User: What surface does my nanobody cover on its target, a Knr4/Smi1-like domain-containing protein from Bacillus?

Target: MQNIIIKKLEPVYGKDKKTVRTGTRVFGNIDKVNWMNVVNPPLSKEEIQVFEDEMETVFPEPYKYLLSLMNGSFLANLVRIAGQPKIGGLSDEEEYFQPFDLYSFQQLYASKKIPDSYFVFADSMDLGTIYAISEENRVLELHLRNKKVLRDLGTMEEWLDLLLEEAIRI

Starting nanobody: QVQLVESGGGLVQAGGSLRLSCAASGFTVEDYIMAWYRQAPGKEREWVAAIDPDDSDTKYADSVKGRFTISRDNAKNTVYLQMNSLKPEDTAVYYCYVFSRRGYWGQGTQVTVSA

Modelled complex:
Amino acid sequence: MQNIIIKKLEPVYGKDKKTVRTGTRVFGNIDKVNWMNVVNPPLSKEEIQVFEDEMETVFPEPYKYLLSLMNGSFLANLVRIAGQPKIGGLSDEEEYFQPFDLYSFQQLYASKKIPDSYFVFADSMDLGTIYAISEENRVLELHLRNKKVLRDLGTMEEWLDLLLEEAIRI
Amino acid sequence: QVQLVESGGGLVQAGGSLRLSCAASGFTVEDYIMAWYRQAPGKEREWVAAIDPDDSDTKYADSVKGRFTISRDNAKNTVYLQMNSLKPEDTAVYYCYVFSRRGYWGQGTQVTVSA
């Protein structure tokens, strides 16, 4: 059985897809290297534990849920979700599809305006937004520049449903 | 097209100073988080410093706090890294990075700090 991300995307894009050697699935070709959707393979429970150990932190359950579906992604040509990139042995194309590194993502977005308890994991530069998980395991939408909370988008499952509905809108 | 060109690297004795420059074209540095990374031989590339777009808020890795200063000159579309009190462990190739939708790296500039 395919995971819910792939199950949602595959029927809509038909043959306009490919799988690269690393297992990354891409849907909706825009140009030479750009795709509407880039879905990296999921992490196992063991791989998630290794990732937490390297980060010296415990991830929120909603982020671990995402990692179990996909190790980072770029969805709907809008939203970038951070993950754990593979190191070495990649062609230029394979490296291009690797997720943006979560550690760097959090260092670059670190701000006194964002509570320490928020877990920043995604952004959309086109929408001008950052996405973080609150202590209550809610997905919050923050303004990219001033960091103010714009919306509470609900659970990770609810947010992912909204995002996937956008990803299949042709 | 987006291009980042680093310069200002070189050989310097411990305790010395260098200023790195990153000249950008194809985008406005004021609009993006700009960052410096470095990569020492046999090590992974590591984040060093970043400067925010609007209020020019700056952030530093613990290993360089108090010694390095990131800044930008919007008129020249250029980002700087002032490196003071250099130590041999600061020896690395230093890379400029624009944190944009795709992200882009410069080709790097070598900094070598001799004991």

Advisor: It covers a helical stretch of the target around Ser104 to Tyr109, the loop that follows, and neighbouring strand and loop residues, including Phe74, Asn77, Arg80 and Arg145. All structures and binding outcomes here are computed, not measured. Numbering is sequential along each chain, with no antibody scheme.

User: Each round edits the best design so far, the reference. In CDR3, Arg101 rests against target Phe74 and hydrogen-bonds to Asn77 and, through its own backbone, Arg80. Would ordering Arg101Asn give me a better binder?

Advisor: No, a far worse one is predicted. No reliable binding pose emerges, possibly because asparagine lacks arginine's reach and positive charge.

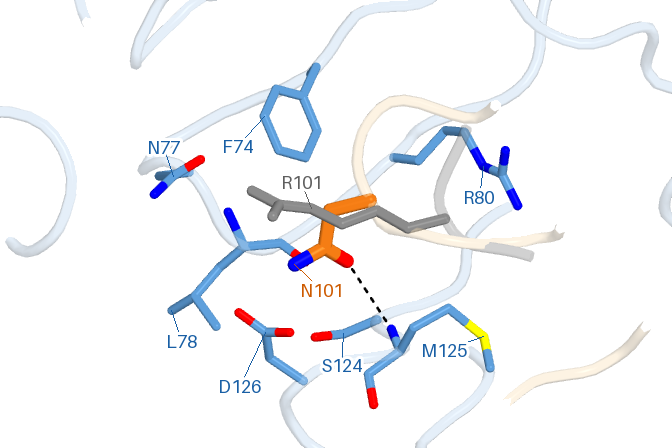
Arg101Asn, with the old side chain gray, the new one orange, and target residues including Phe74, Asn77 and Arg80 blue. Here and below, any dashes link polar atoms that lie close in one sampled model; only those that persist from model to model count as bonds in the text.

User: Tyr97 in CDR3 lies against target Phe100. Is Tyr97His stronger, weaker or no different?

Advisor: Much weaker, by prediction, and the nanobody's placement becomes uncertain. Histidine's smaller, more polar ring may be a poor partner for phenylalanine.

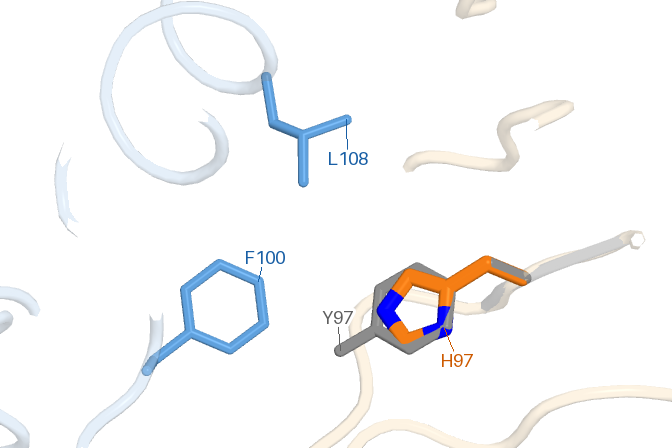
Tyr97His laid onto the reference pose, near target Phe100 and Leu108.

User: Asp57 in CDR2 has no consistent target contact. How does Asp57Glu look?

Advisor: Promising: predicted binding improves, and this becomes the reference. Glu57 touches target Ser111 and hydrogen-bonds to it and to the Lys112 backbone, although binder Arg102 loses its hydrogen bond and packing with target Tyr96. The extra methylene probably brings the carboxylate within reach of the loop.

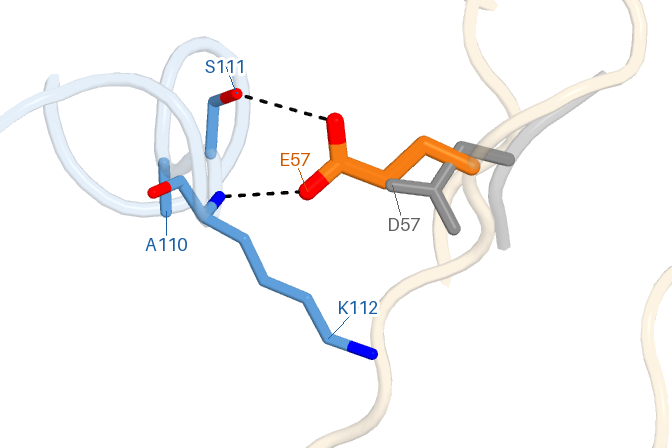
Asp57Glu beside target Ala110, Ser111 and Lys112.

User: In this reference, binder Arg101 contacts target Phe74, Asn77 and Arg80 and forms a salt bridge with Asp126. How does Arg101Asp affect recognition?

Advisor: Modelled recognition suffers badly, with no dependable pose. A short, negative side chain would give up the salt bridge and could repel Asp126.

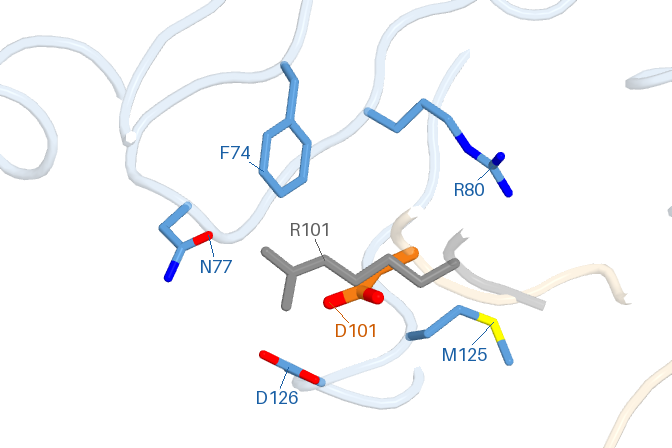
Arg101Asp among target Phe74, Asn77, Arg80 and Asp126.

User: Ala35 in CDR1 just grazes target Leu108. Is Ala35Tyr likely to strengthen binding?

Advisor: No, it is expected to weaken it greatly. The complex cannot be modelled with confidence, perhaps because a tyrosine ring does not fit where a methyl group sits.

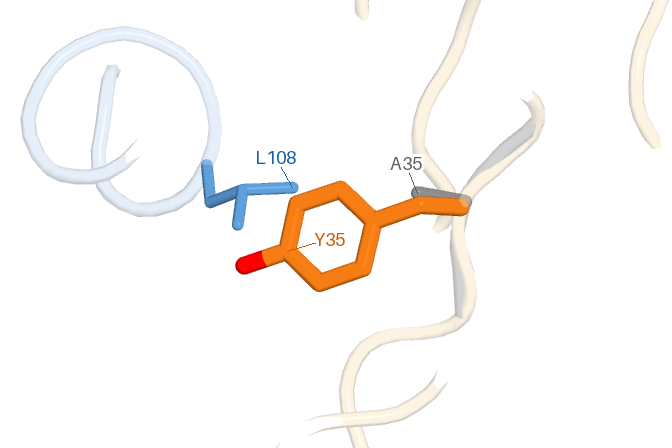
Ala35Tyr overlaid on the reference pose, beside target Leu108.

User: Lys59 in CDR2 leans on target Ala110 and hydrogen-bonds to the backbone of Leu108 and Ala110. What is the expected outcome of Lys59Val?

Advisor: Binding is predicted to be severely impaired relative to the reference, and no clear pose remains. Valine's side chain cannot donate hydrogen bonds to backbone carbonyls, which plausibly explains the loss.

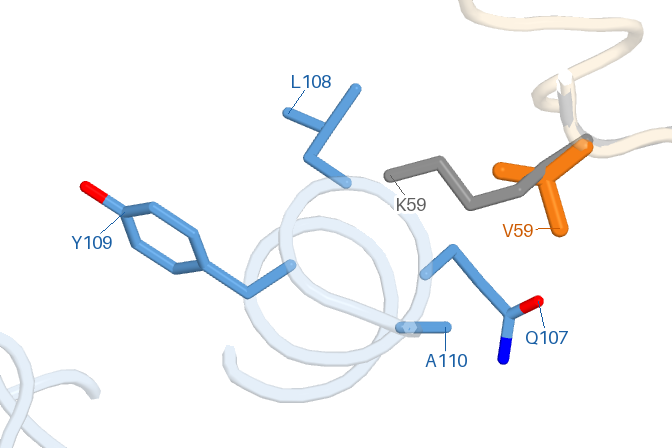
Lys59Val placed on the reference pose, along target Gln107 to Ala110.

User: Back to binder Arg101, with its target partners Phe74, Asn77, Arg80 and Asp126. Would Arg101Met give me a better binder?

Advisor: No, the prediction is a much worse binder with an unsettled placement. Methionine is long and could pack against Phe74, so arginine's charged, hydrogen-bonding tip seems to be what is missing.

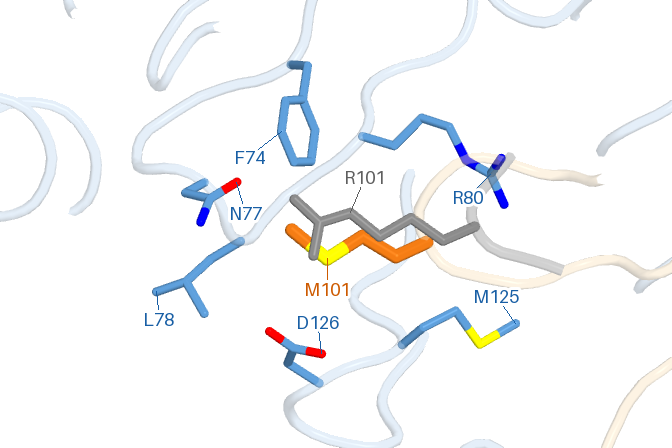
Arg101Met with target Phe74, Asn77, Arg80 and Asp126.

User: Binder Tyr97 still sits against target Phe100. Sort Tyr97Gln into stronger, weaker or unchanged.

Advisor: Far weaker, as computed. Gln97 only brushes Phe100, and the binder's framework Tyr37 loses its hydrogen bond to target Ser104. Together with the histidine result, this suggests that a large aromatic ring helps seat this part of the interface.

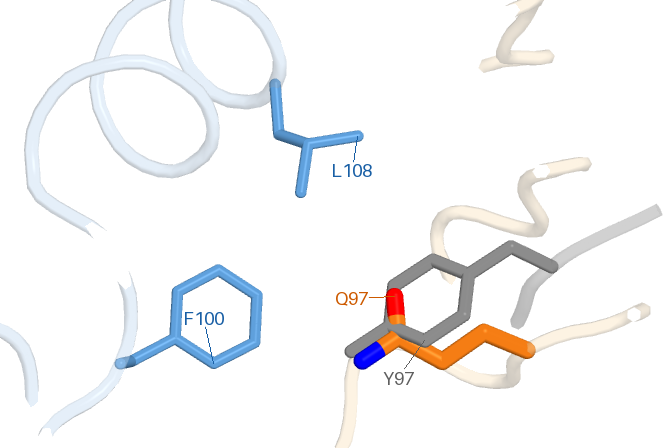
Tyr97Gln near target Phe100 and Leu108.

User: How does Lys59Trp look, replacing the lysine that bonds to the target backbone at Leu108 and Ala110?

Advisor: Poor: predicted binding deteriorates sharply, leaving no trustworthy pose. A rigid, neutral indole apparently cannot stand in for a flexible, positive side chain.

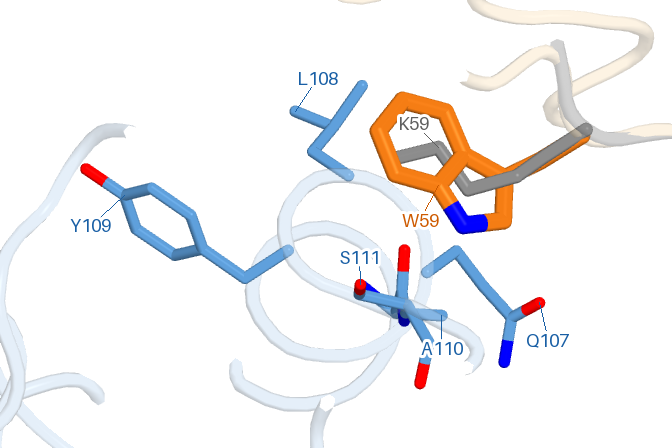
Lys59Trp superimposed on the reference pose, along target Gln107 to Ser111.

User: Asp52 in CDR2 makes marginal contact with target Leu108. What does Asp52Tyr do to recognition?

Advisor: Recognition is predicted to suffer heavily, and the binding arrangement becomes uncertain. Crowding is possible, but so faint an original contact does not explain the loss.

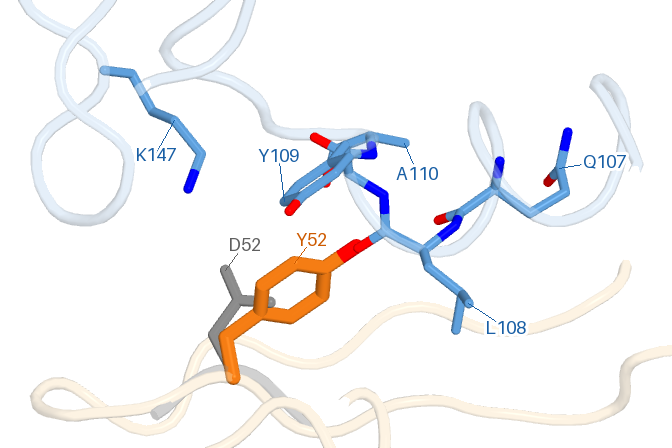
Asp52Tyr laid onto the reference pose, near target Leu108, Tyr109 and Lys147.

User: Asp54, also in CDR2, only skims target Arg145 in the reference. Is Asp54Trp likely to strengthen binding?

Advisor: Yes, stronger binding is predicted, and the edit joins Asp57Glu in the reference. Trp54 lies against target Leu144 and Arg145. Binder Pro53 loses its packing with Arg145, while binder Arg102 regains packing with target Tyr96. The broad indole probably covers the leucine and arginine better than a small carboxylate can.

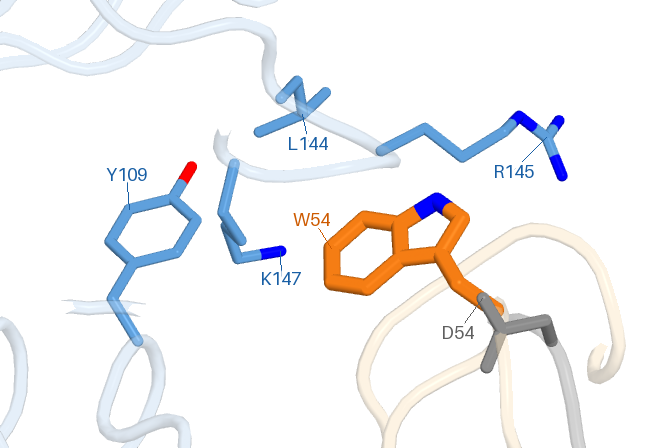
Asp54Trp with target Tyr109, Leu144, Arg145 and Lys147.

User: Binder Lys59 retains its bonds to the backbone of target Leu108 and Ala110. Report the expected outcome of Lys59Arg.

Advisor: Predicted binding improves on the reference, so this edit is carried forward too. Arg59 keeps lysine's contacts and adds a hydrogen bond to the target's Gln107 backbone. Its branched guanidinium group likely spans more carbonyls while preserving the charge.

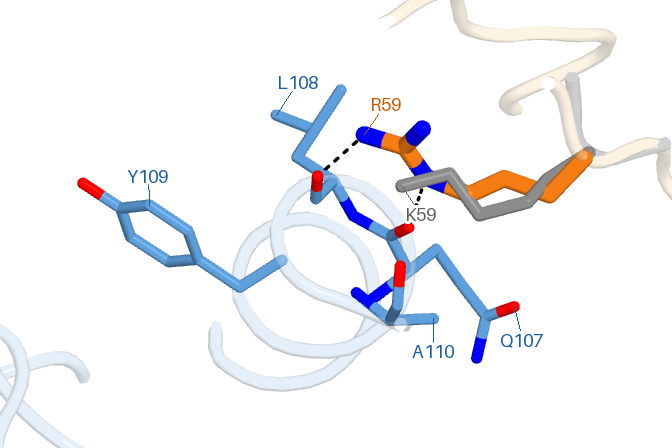
Lys59Arg beside target Gln107, Leu108, Tyr109 and Ala110.

User: Binder Glu57 hydrogen-bonds to target Ser111 and the Lys112 backbone. Would ordering Glu57Ile improve on what I have?

Advisor: No, it is modelled as a far worse binder. Ile57 makes no lasting target contact. Since aspartate also makes none, this position seems to need both length and a hydrogen-bond acceptor.

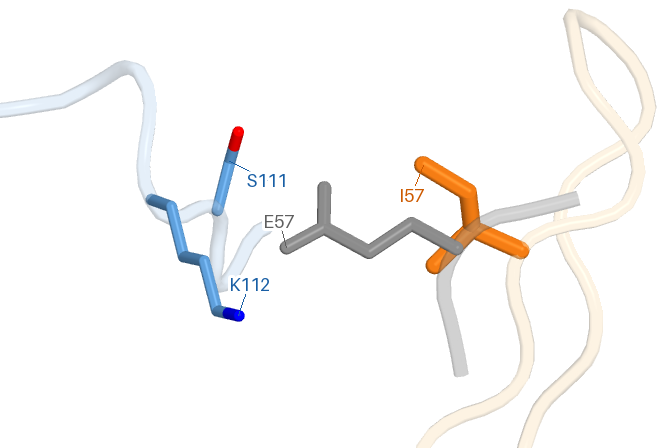
Glu57Ile next to target Ser111 and Lys112.

User: Binder Arg59 engages the target backbone at Gln107, Leu108 and Ala110. Does Arg59Ser count as stronger, weaker or unchanged?

Advisor: Much weaker in the prediction, without a convincing pose. Serine can hydrogen-bond, but it is uncharged and presumably too short to reach those carbonyls.

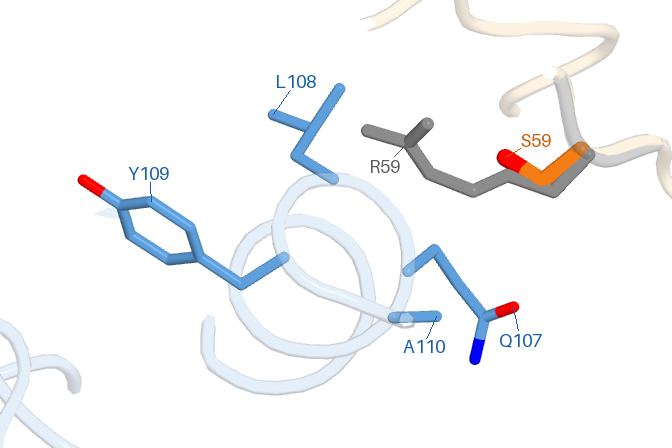
Arg59Ser overlaid on the reference pose, along target Gln107 to Ala110.

User: Arg102 in CDR3 now has only glancing contact with target Tyr96. How does Arg102Tyr look?

Advisor: Unremarkable, with predicted binding about the same, so the reference stays. Tyr102 finds no steady partner, and binder Arg101 loses its hydrogen bond to the target's Asn77 backbone. Arg102 may contribute little to begin with.

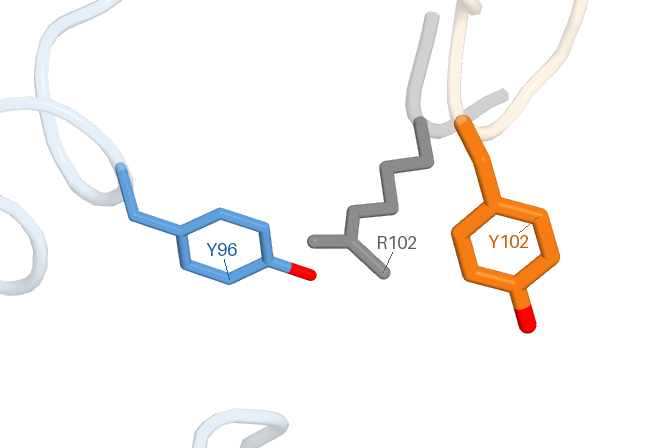
Arg102Tyr near target Tyr96.

User: Binder Asp52 lightly touches target Leu108 and Lys147. How does Asp52Glu affect recognition?

Advisor: Computed recognition suffers greatly. Glu52 gains a salt bridge with Lys147, but binder Phe99 loses its packing against target Met125. Both larger residues tried here fare badly, so extra size may disturb the surrounding fit by more than a salt bridge repays.

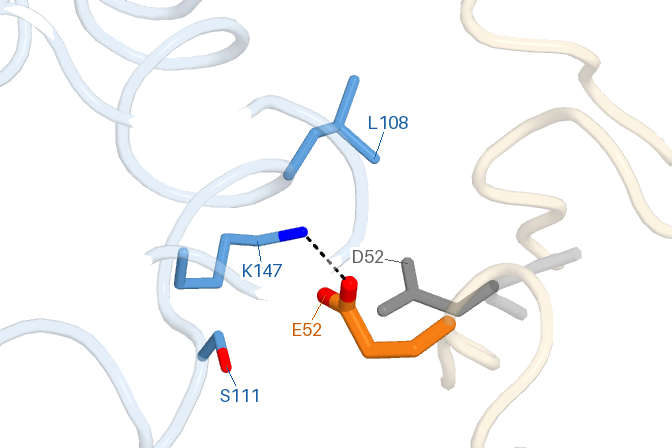
Asp52Glu with target Leu108, Ser111 and Lys147.

User: Given binder Arg102's faint contact with target Tyr96, is Arg102Lys likely to strengthen binding?

Advisor: No, it is predicted to be about neutral, and the reference keeps arginine. Lys102 has no persistent target contact, which again suggests a peripheral position.

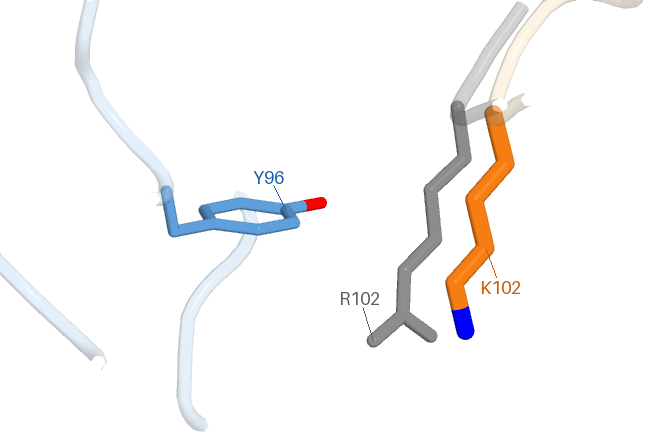
Arg102Lys beside target Tyr96.

User: Which design comes out best overall?

Advisor: The one carrying Asp54Trp + Asp57Glu + Lys59Arg, all in CDR2. It is predicted to bind far better than the starting nanobody, with a confidently modelled interface.

Its sequence is: QVQLVESGGGLVQAGGSLRLSCAASGFTVEDYIMAWYRQAPGKEREWVAAIDPWDSETRYADSVKGRFTISRDNAKNTVYLQMNSLKPEDTAVYYCYVFSRRGYWGQGTQVTVSA

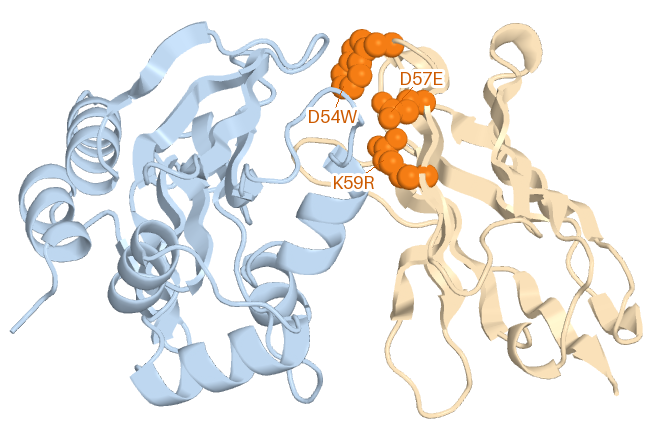
The whole final complex, with the target pale blue, the binder pale orange and the side chains of Asp54Trp + Asp57Glu + Lys59Arg as orange spheres.

User: What does this target want from a binder?

Advisor: The predictions favor a hydrophobic centre bordered by long polar side chains. Centrally, binder Tyr97 supplies a large ring against target Phe100. Binder Ile33 and Phe99 cover target Leu108 and Tyr109, and framework Tyr37 and Trp47 meet target Ser104 and Gln107, though no edit tests these positions.

Around that centre, they favor arginine at binder position 101 for target Phe74, Asn77 and Asp126, and arginine at 59 for the target's backbone carbonyls. Glutamate at 57 reaches the target's Ser111 loop, and tryptophan at 54 gives target Arg145 a broad face to lie against. Binder position 102 tolerates both substitutions tried.

They argue against giving up the long, positive side chains at binder positions 59 and 101, replacing the ring at 97 with something smaller and more polar, making 57 hydrophobic, or adding bulk at 35 or 52, even when that brings a new salt bridge.